# Side-chain requirements for a minibinder against a phosphatase domain

The site considered here poses a mixed chemical problem. Much of it is made of loops, where exposed backbone and polar side chains lie among small hydrophobic groups, and it carries both acidic and basic residues. A binder has to cover this uneven surface while compensating the polar groups for the water it displaces.

The target is a phosphotyrosine protein phosphatase I domain-containing protein from Hyphomicrobiales, and the binder is a 93-residue minibinder. All structures and effects described here are computed from a structural model, so they are plausible predictions that no measurement has verified.

Target sequence, which may be one domain of the protein: MRTVLFLCTGNYYRSRFAEELFNFRARADCAGWAAASRGIAVDLGHANVGPIAMATVKALRERGVAFERGDARAPLQLQIADLEAADHIVALKYAEHFPLMGKRFPSYVTAQEAPRIEYWRVDDVDAMTPDEALPLIEEEVDGLMRRLRAA

Starting binder: QPPELTRIIIRLRLPGRRFEFRQEANMSAAALLRYFADPRRLAQQGFNALFYHSEEIGVDPDDYVLRRASIRENPDGSVTKTFTFRHRDDPDV

The two are predicted to dock like this:
């Protein structure tokens, strides 16, 4: 079983959608792969209400992913070990996450043999609404599964 | 428990009804105001607060639309987030 690691800042909204959607669809479309997700800086979202954004839950339900609010885990802080264990790493918004990785994980990003992070350009809520951002994440997730299946 | 938690008051204002809830965060009041200066981040919190408290207050969260959101630091160093909702079927904004 190979692992895709999805990253966003807080592991509350975008990366949770990507993880759950990937795992739901990969069973049929990308066997041998599973997803996990982490937040680069979970502390920045400590004041968020609830363990997961309502927009994520609603979007997953609309796509047939059973996801009850009582089953939601709290956001998880990214650790170096997660980066080392993942077979493929995706950060969802280059403009936000590239500099944040440099700030929070400087030794990783400067290591000569560190695995490369694939950066997407899906905007956060502050640039797009969830109704705009989550379909773009879905498109990128589906495209990723096609690439991983072909390899 | 962290000794520097900031107390947060969450106010939900629905038509004819008002509710308060408590939250704590390991962030200063200044950091909270900076983080939620983005109105879309703050609005997301209003929807989540309504959703996660909906059973307790006896409403269907799908019946409501967020109308206003604000955040302020109180004189005692706590922070208040205020969210005002209208009913979805109400034709006024």
């Amino acid at each position: 079983m190979r692992t895709v690691l999805f990253l966003c800042t807080g592991n509350y909204y975008r990366s949770r959608f990507a993880e759950e959607l990937f795992n739901f669809r990969a069973r049929a479309d990308c066997a041998g792969w599973a997803a996990a997700s982490r937040g680069i800086a979970v502390d920045l979202g400590h004041a968020n209400v609830g363990p997961i954004a309502m927009a994520t839950v609603k979007a997953l339900r609309e796509r047939g992913v059973a996801f009850e609010r009582g089953d939601a885990r709290a956001p998880l802080q990214l650790q170096i070990a997660d980066l080392e264990a993942a077979d493929h790493i995706v950060a969802l918004k280059y403009a936000e996450h590239f500099p944040l990785m440099g700030k929070r994980f400087p030794s990783y990003v400067t290591a000569q043999e560190a695995p490369r992070i694939e950066y997407w350009r899906v905007d956060d809520v502050d640039a797009m609404t969830p109704d705009e951002a989550l379909p773009l994440i879905e498109e990128e997730v589906d495209g990723l599964m096609r690439r991983l299946r072909a390899a | 428990q962290p000794p520097e938690l900031t107390r947060i008051i969450i106010r939900l204002r629905l038509p004819g009804r008002r509710f308060e809830f408590r939250q704590e965060a390991n962030m200063s009041a200044a950091a909270l105001l900076r983080y939620f200066a983005d109105p879309r981040r703050l609005a997301q919190q209003g929807f989540n607060a309504l959703f996660y408290h909906s059973e307790e207050i006896g409403v269907d969260p799908d019946d409501y639309v967020l109308r206003r959101a604000s955040i302020r630091e109180n004189p005692d160093g706590s922070v208040t987030k205020t969210f005002t909702f209208r009913h979805r079927d109400d034709p006024d904004v």

Each variant is built on and compared with the incumbent, the best design up to that point. All changes are in the binder.

## The central loop and the surface around target Arg69

Phe36Asn replaces a ring in the binder's first helix that rests on target Ala47, in the site's central loop. The change is informative because it doesn't appreciably move predicted binding. Asparagine makes no lasting contact, while elsewhere binder Arg41 gains a salt bridge to target Asp124 and binder Gln45 lets go of target Asn48. The ring may be dispensable, or the shifts may offset one another. The starting design remains the incumbent.

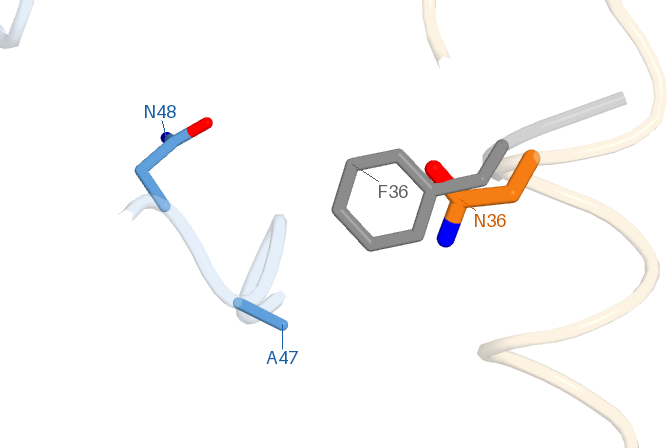
Phe36Asn beside target Ala47 and Asn48, with the old side chain in gray, the new one in orange and target residues in blue. Each close-up shows one of several predicted models, with close polar atoms joined by dashes; the text follows the consensus of the predictions, so the two can differ.

Phe51Leu alters a residue in the second helix that lies against target Met54 and Arg69 and hydrogen-bonds to that arginine through its backbone. The variant is predicted to bind far less avidly than the incumbent and is dropped. The model cannot place it reliably, but one inference is that leucine is too small for a surface that suits a broad ring.

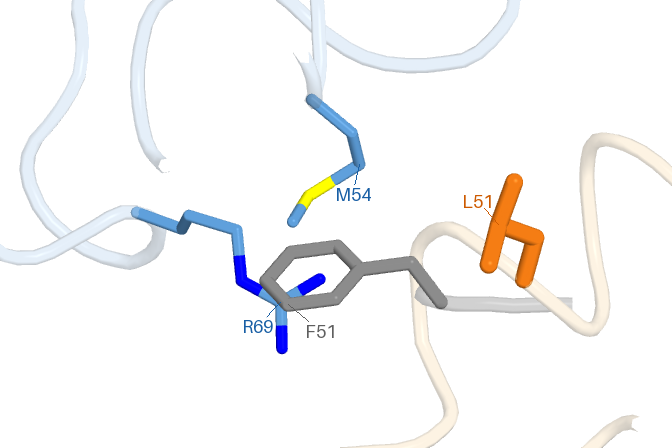
Phe51Leu with target Met54 and Arg69.

Ile8Val shortens a first-strand side chain that only grazes target Ala47. The prediction is a probable impairment, and isoleucine stays. No dependable binding geometry emerges, and so marginal a contact does not explain the loss.

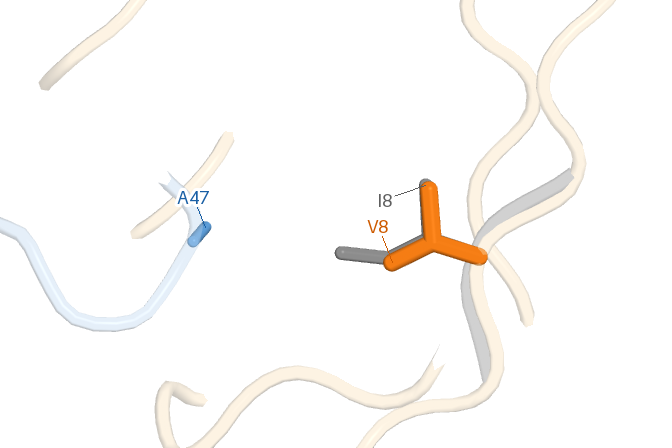
Ile8Val near target Ala47, with the variant laid onto the earlier design's pose.

Glu55Trp puts a large ring in the second helix, where glutamate only brushes target Arg69. The change is expected to impair binding and is not kept. The variant's placement is uncertain. Tryptophan may be too bulky here, or a negative charge near the arginine may be useful even without close contact.

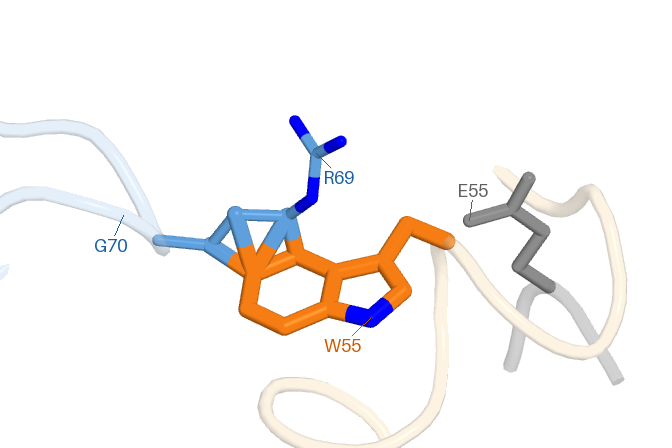
Glu55Trp with target Arg69 and Gly70.

Gln23Ile replaces a second-strand residue that touches target Ala47 and hydrogen-bonds to the backbone of target Ala47 and Asn48. This variant is predicted to bind less avidly than the incumbent, which stands. Its contacts cannot be assigned, but a hydrocarbon side chain has no way to reproduce those hydrogen bonds, which plausibly accounts for the loss.

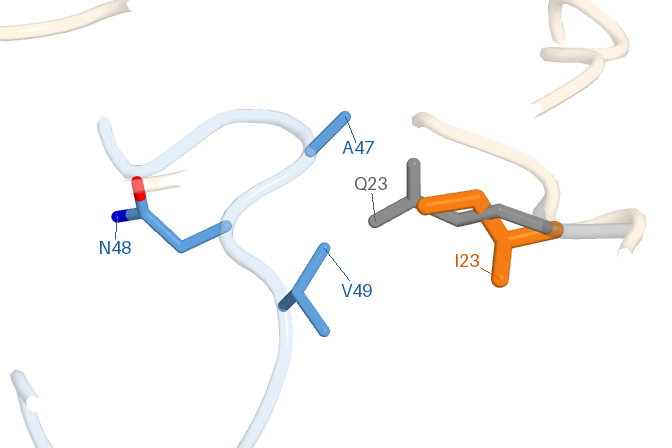
Gln23Ile with target Ala47, Asn48 and Val49.

## The binder's helices and second strand

Tyr35Arg exchanges a first-helix ring, lying over target Leu44 and Gly45, for a flexible cation. The prediction is a large improvement, and the variant becomes the incumbent. The arginine hydrogen-bonds to the backbone of target Leu44. Binder Arg41 also gains salt bridges to target Asp124 and Asp126, and binder Arg40 bonds to the backbone of target Asp126, although binder Asn26 and Asn48 give up some contacts. The benefit probably combines a local hydrogen bond with better engagement of the target's acidic loop.

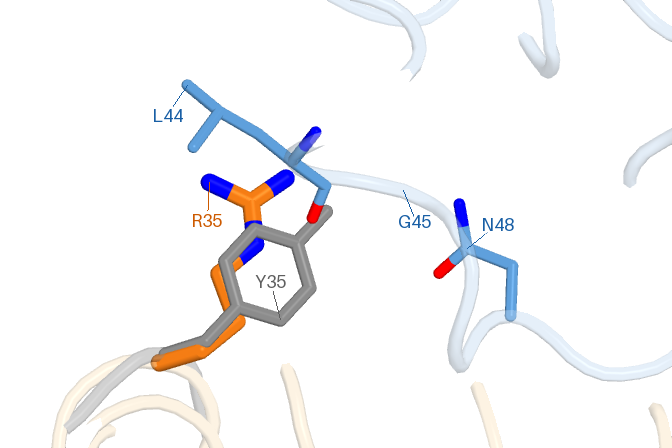
Tyr35Arg with target Leu44, Gly45 and Asn48.

Phe51Leu recurs on this new incumbent, where the ring covers target Val57 as well as Met54 and Arg69. The change impairs predicted binding and is discarded. Leucine still reaches target Met54 and Arg69, but loses the contact with Val57 and the backbone hydrogen bond to Arg69. The penalty is milder than before, yet both results suggest that this patch needs a larger side chain.

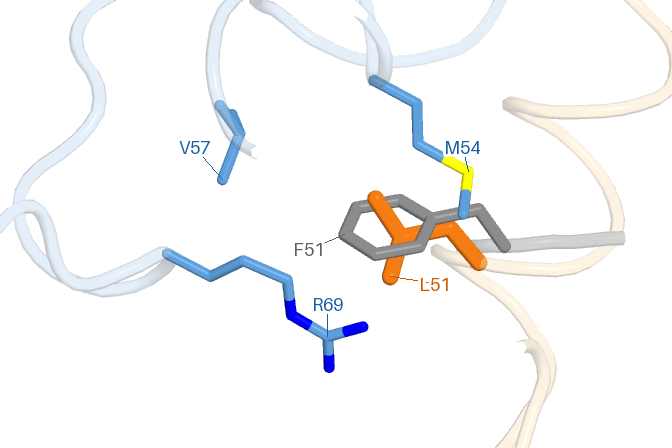
Phe51Leu with target Met54, Val57 and Arg69.

Gln23Tyr, Glu24Asn and Asn48Thr are made together. Binder Gln23 bonds to the central loop's backbone, binder Glu24 skims target His46, and binder Asn48 hydrogen-bonds to target Tyr12 and the backbone of target Met54. The variant is expected to bind far less avidly than the incumbent and is set aside. It has no reliable modelled position. Disrupted hydrogen bonding is a reasonable explanation, though no single change can be blamed.

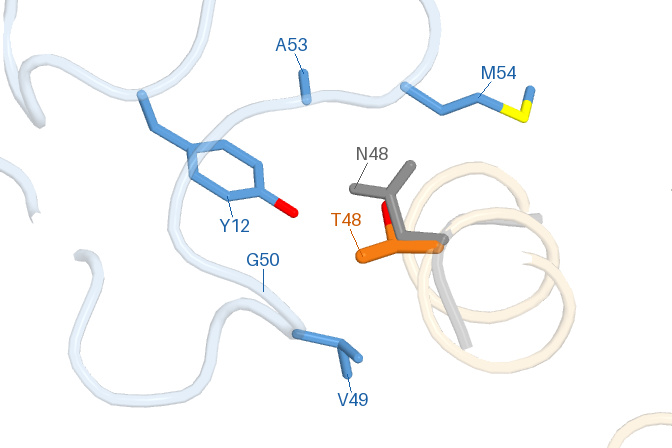
Asn48Thr laid onto the earlier design's pose, with target Tyr12, Val49, Gly50, Ala53 and Met54.

Glu55Asp shortens an acid that, in the present incumbent, forms a salt bridge with target Arg69. The model indicates a probable wash, so glutamate is retained. Aspartate holds no persistent contact, which suggests that the bridge contributes little. The earlier tryptophan penalty may therefore reflect bulk or the removal of charge.

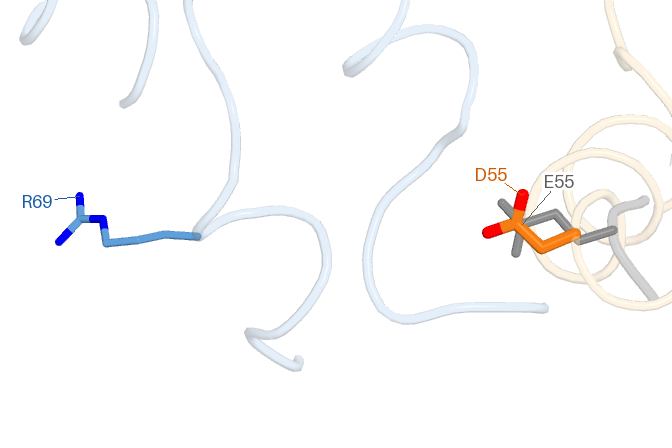
Glu55Asp with target Arg69.

Asn48Ile removes the binder amide that links target Tyr12 to the backbone of target Met54. The change merits attention because it is predicted to impair binding severely, and it is rejected. The model finds no convincing arrangement for the complex. As with threonine in the combined variant, a branched side chain lacking the amide probably cannot serve these polar partners.

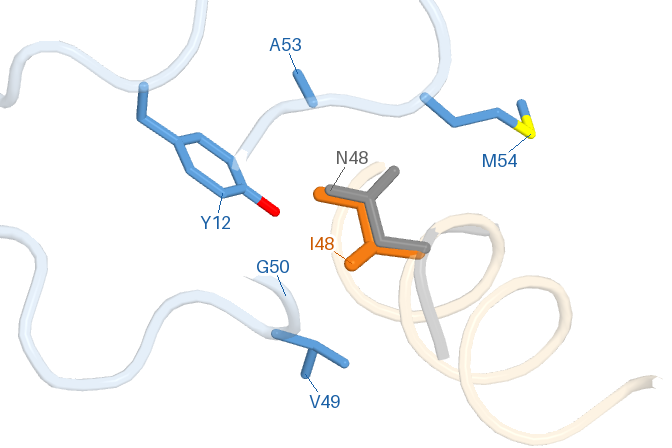
Asn48Ile laid onto the earlier design's pose, with target Tyr12, Val49, Gly50, Ala53 and Met54.

Asn26Arg lengthens a second-strand residue that leans on target His46. The variant is predicted to bind about as well as the incumbent and is not adopted. Arginine touches the same histidine and finds no new partner, so this contact seems fairly indifferent to side-chain length and added positive charge.

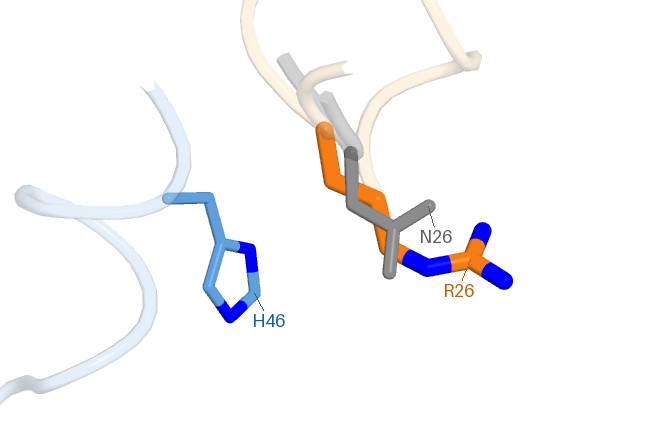
Asn26Arg with target His46.

## The acidic loop and the adjoining central loop

Phe36Leu, Arg40Glu and Gln45Arg are combined. Binder Phe36 rests on target Ala47, and binder Arg40 lies against target Asp126 and bonds to its backbone. Binder Gln45 hydrogen-bonds to target Asn48 and the backbone of target Val49. The prediction is a large impairment, leaving the incumbent in place. The new contacts are undetermined. Glutamate may repel the acidic loop, and arginine may fit the central loop poorly, but the effects cannot be separated.

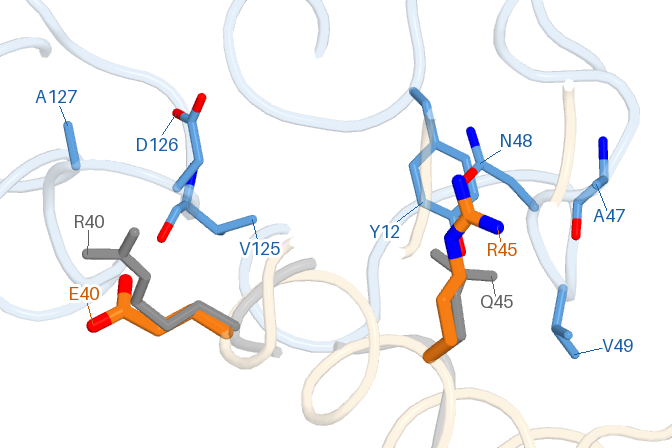
Gln45Arg and Arg40Glu laid onto the earlier design's pose, with target residues including Asn48, Val49 and Asp126.

Arg35Trp puts an aromatic ring where arginine bonds to the backbone of target Leu44. The change is instructive because it impairs predicted binding, so arginine stays. Tryptophan touches the leucine without the hydrogen bond. Binder Arg40 also releases target Asp126, and binder Asp62 loses its salt bridge to target Lys58. Arginine is predicted to outperform both rings tried here, which suggests that a flexible, charged donor matters more than packing area.

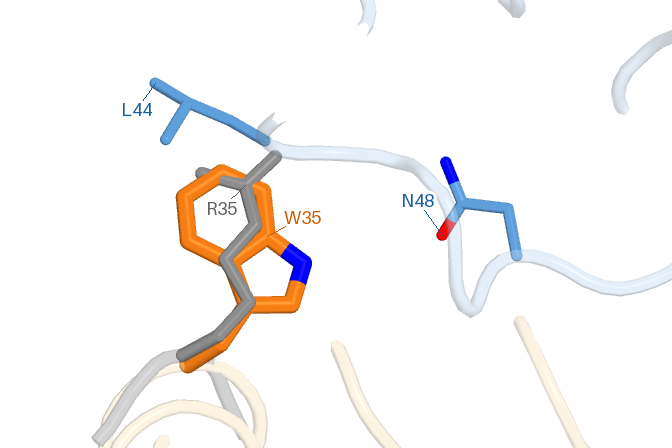
Arg35Trp with target Leu44 and Asn48.

Arg41Glu reverses the charge of a second-helix residue that forms salt bridges with target Asp124 and Asp126. The variant is expected to bind far less avidly than the incumbent and is dropped. Glutamate finds no stable partner, and neighbouring binder Arg40 loses its hydrogen bond to the target backbone. The simplest reading is that repulsion replaces attraction at the acidic loop.

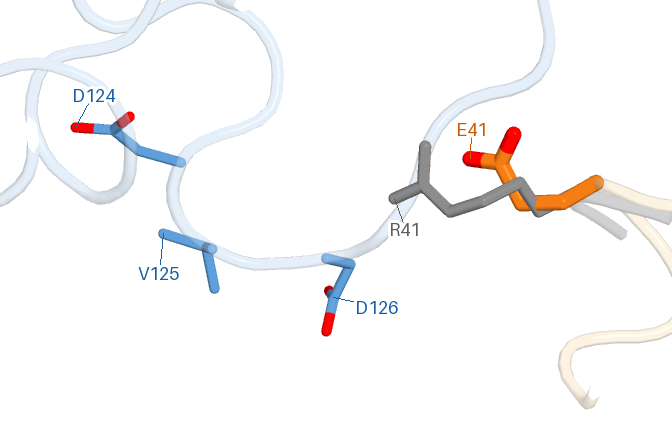
Arg41Glu with target Asp124, Val125 and Asp126.

Gln23Arg substitutes a longer, charged donor for the amide that bonds to the backbone of target Ala47 and Asn48. The model points to a probable impairment, and glutamine is kept. Arginine preserves the bond to target Asn48 but neither bonds to nor touches target Ala47. Together with the isoleucine result, this implies that the loop needs a donor of the appropriate length and shape.

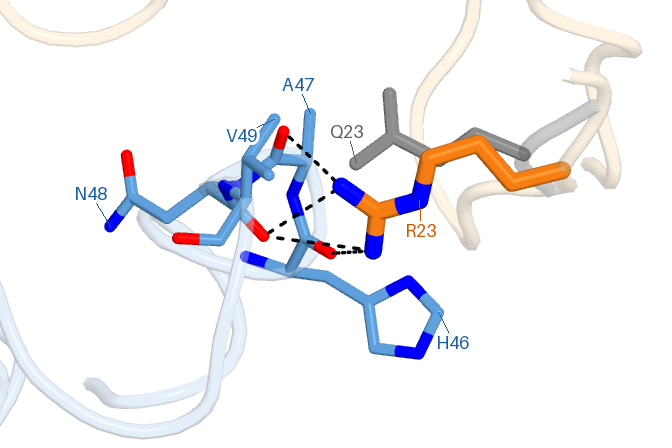
Gln23Arg with target His46, Ala47, Asn48 and Val49.

Asp38Ser changes a binder loop residue that sits against target Asp126, acid beside acid. The change is worth noting because it improves predicted binding, and it is carried forward. Serine makes only glancing contact with that aspartate. Binder Arg40 settles against target Val125 while losing its bond to the target backbone, and binder Tyr52 gains packing against target Ile52. Relief of charge repulsion is the likely reason for the gain.

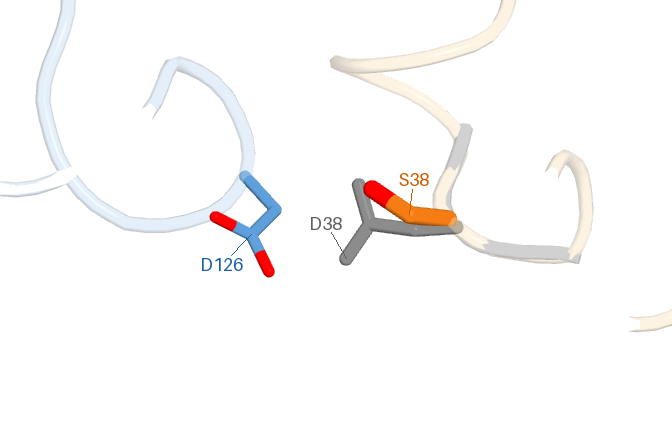
Asp38Ser with target Asp126.

## The second helix across target Tyr12 and Met54

Gln44Phe replaces a second-helix amide that touches target Val125. The variant is predicted to bind more avidly than the incumbent and succeeds it. The ring nestles among target Tyr12, Tyr13, Ala53, Val125 and Pro130, while binder Gln45 moves a hydrogen bond from target Asn48 to the backbone of target Ala47. Phenylalanine appears to fill a largely hydrophobic pocket that glutamine leaves mostly unused.

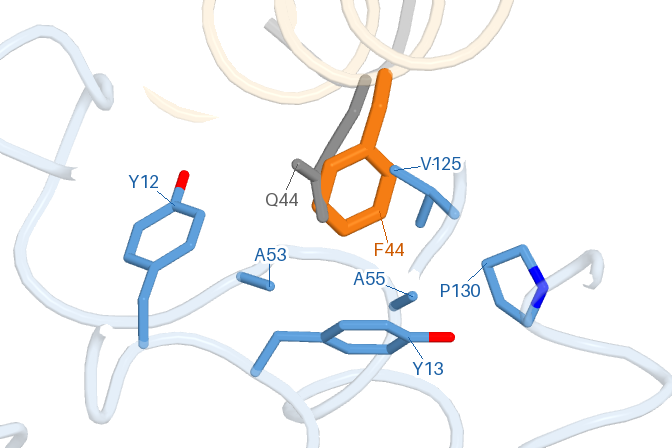
Gln44Phe with target Tyr12, Tyr13, Ala53, Ala55, Val125 and Pro130.

Phe47Glu, Phe51Trp and Lys81Leu come together. Binder Phe47 rests on target Met54, binder Phe51 spans target Met54, Val57 and Arg69, and binder Lys81, in the fourth strand, bonds to the backbone of target Ala47. The prediction is a probable improvement, and all three changes are kept. Tryptophan preserves the contacts of the ring it replaces, glutamate scarcely reaches target Met54, and leucine has no regular partner. Elsewhere, binder Arg35 and Ser38 gain hydrogen bonds to target Asn48 and Asp126, respectively, while binder Gln45 loses its bond to target Val49. A larger ring would fit the trend at binder position 51, but no variant isolates its contribution.

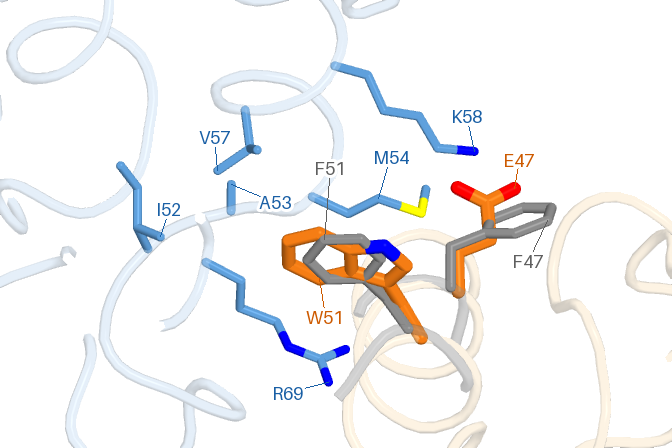
Phe51Trp and Phe47Glu with target residues including Met54, Val57 and Arg69.

## The interface as a whole

The best design carries Tyr35Arg, Asp38Ser, Gln44Phe, Phe47Glu, Phe51Trp and Lys81Leu. It is predicted to bind far better than the starting design, and its interface is modelled with confidence.

Final binder: QPPELTRIIIRLRLPGRRFEFRQEANMSAAALLRRFASPRRLAFQGENALWYHSEEIGVDPDDYVLRRASIRENPDGSVTLTFTFRHRDDPDV

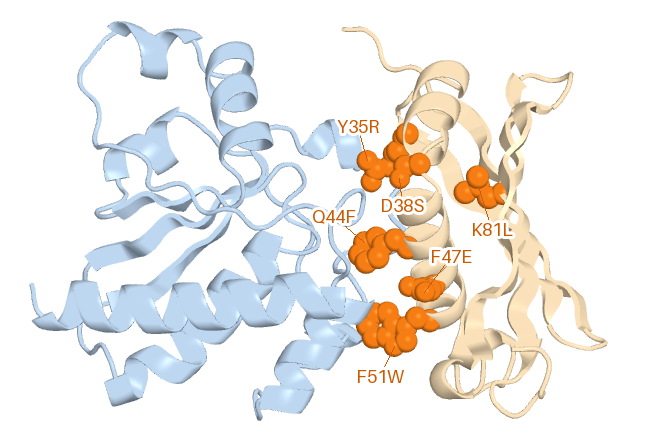
The final complex, with the target in pale blue, the binder in pale orange and side chains that differ from the start as orange spheres.

The predictions favor a binder whose second helix carries much of the interface. That helix is best served by an aromatic ring at position 44, in the pocket beside target Tyr12 and Tyr13, and by phenylalanine or tryptophan at position 51, across target Met54, Val57 and Arg69. Exposed target backbone is suited by the amides of binder Gln23 and Asn48 and by arginine at binder position 35. Facing target Asp124 and Asp126, the predictions favor arginine at binder position 41 and a small neutral residue at 38.

Binder positions 26, 36 and 55 appear more forgiving, accepting arginine, asparagine and aspartate, respectively. The predictions argue against acids facing the acidic loop, replacement of the amides at binder positions 23 and 48, aromatic rings at 35, leucine at 51, tryptophan at 55 and valine at 8.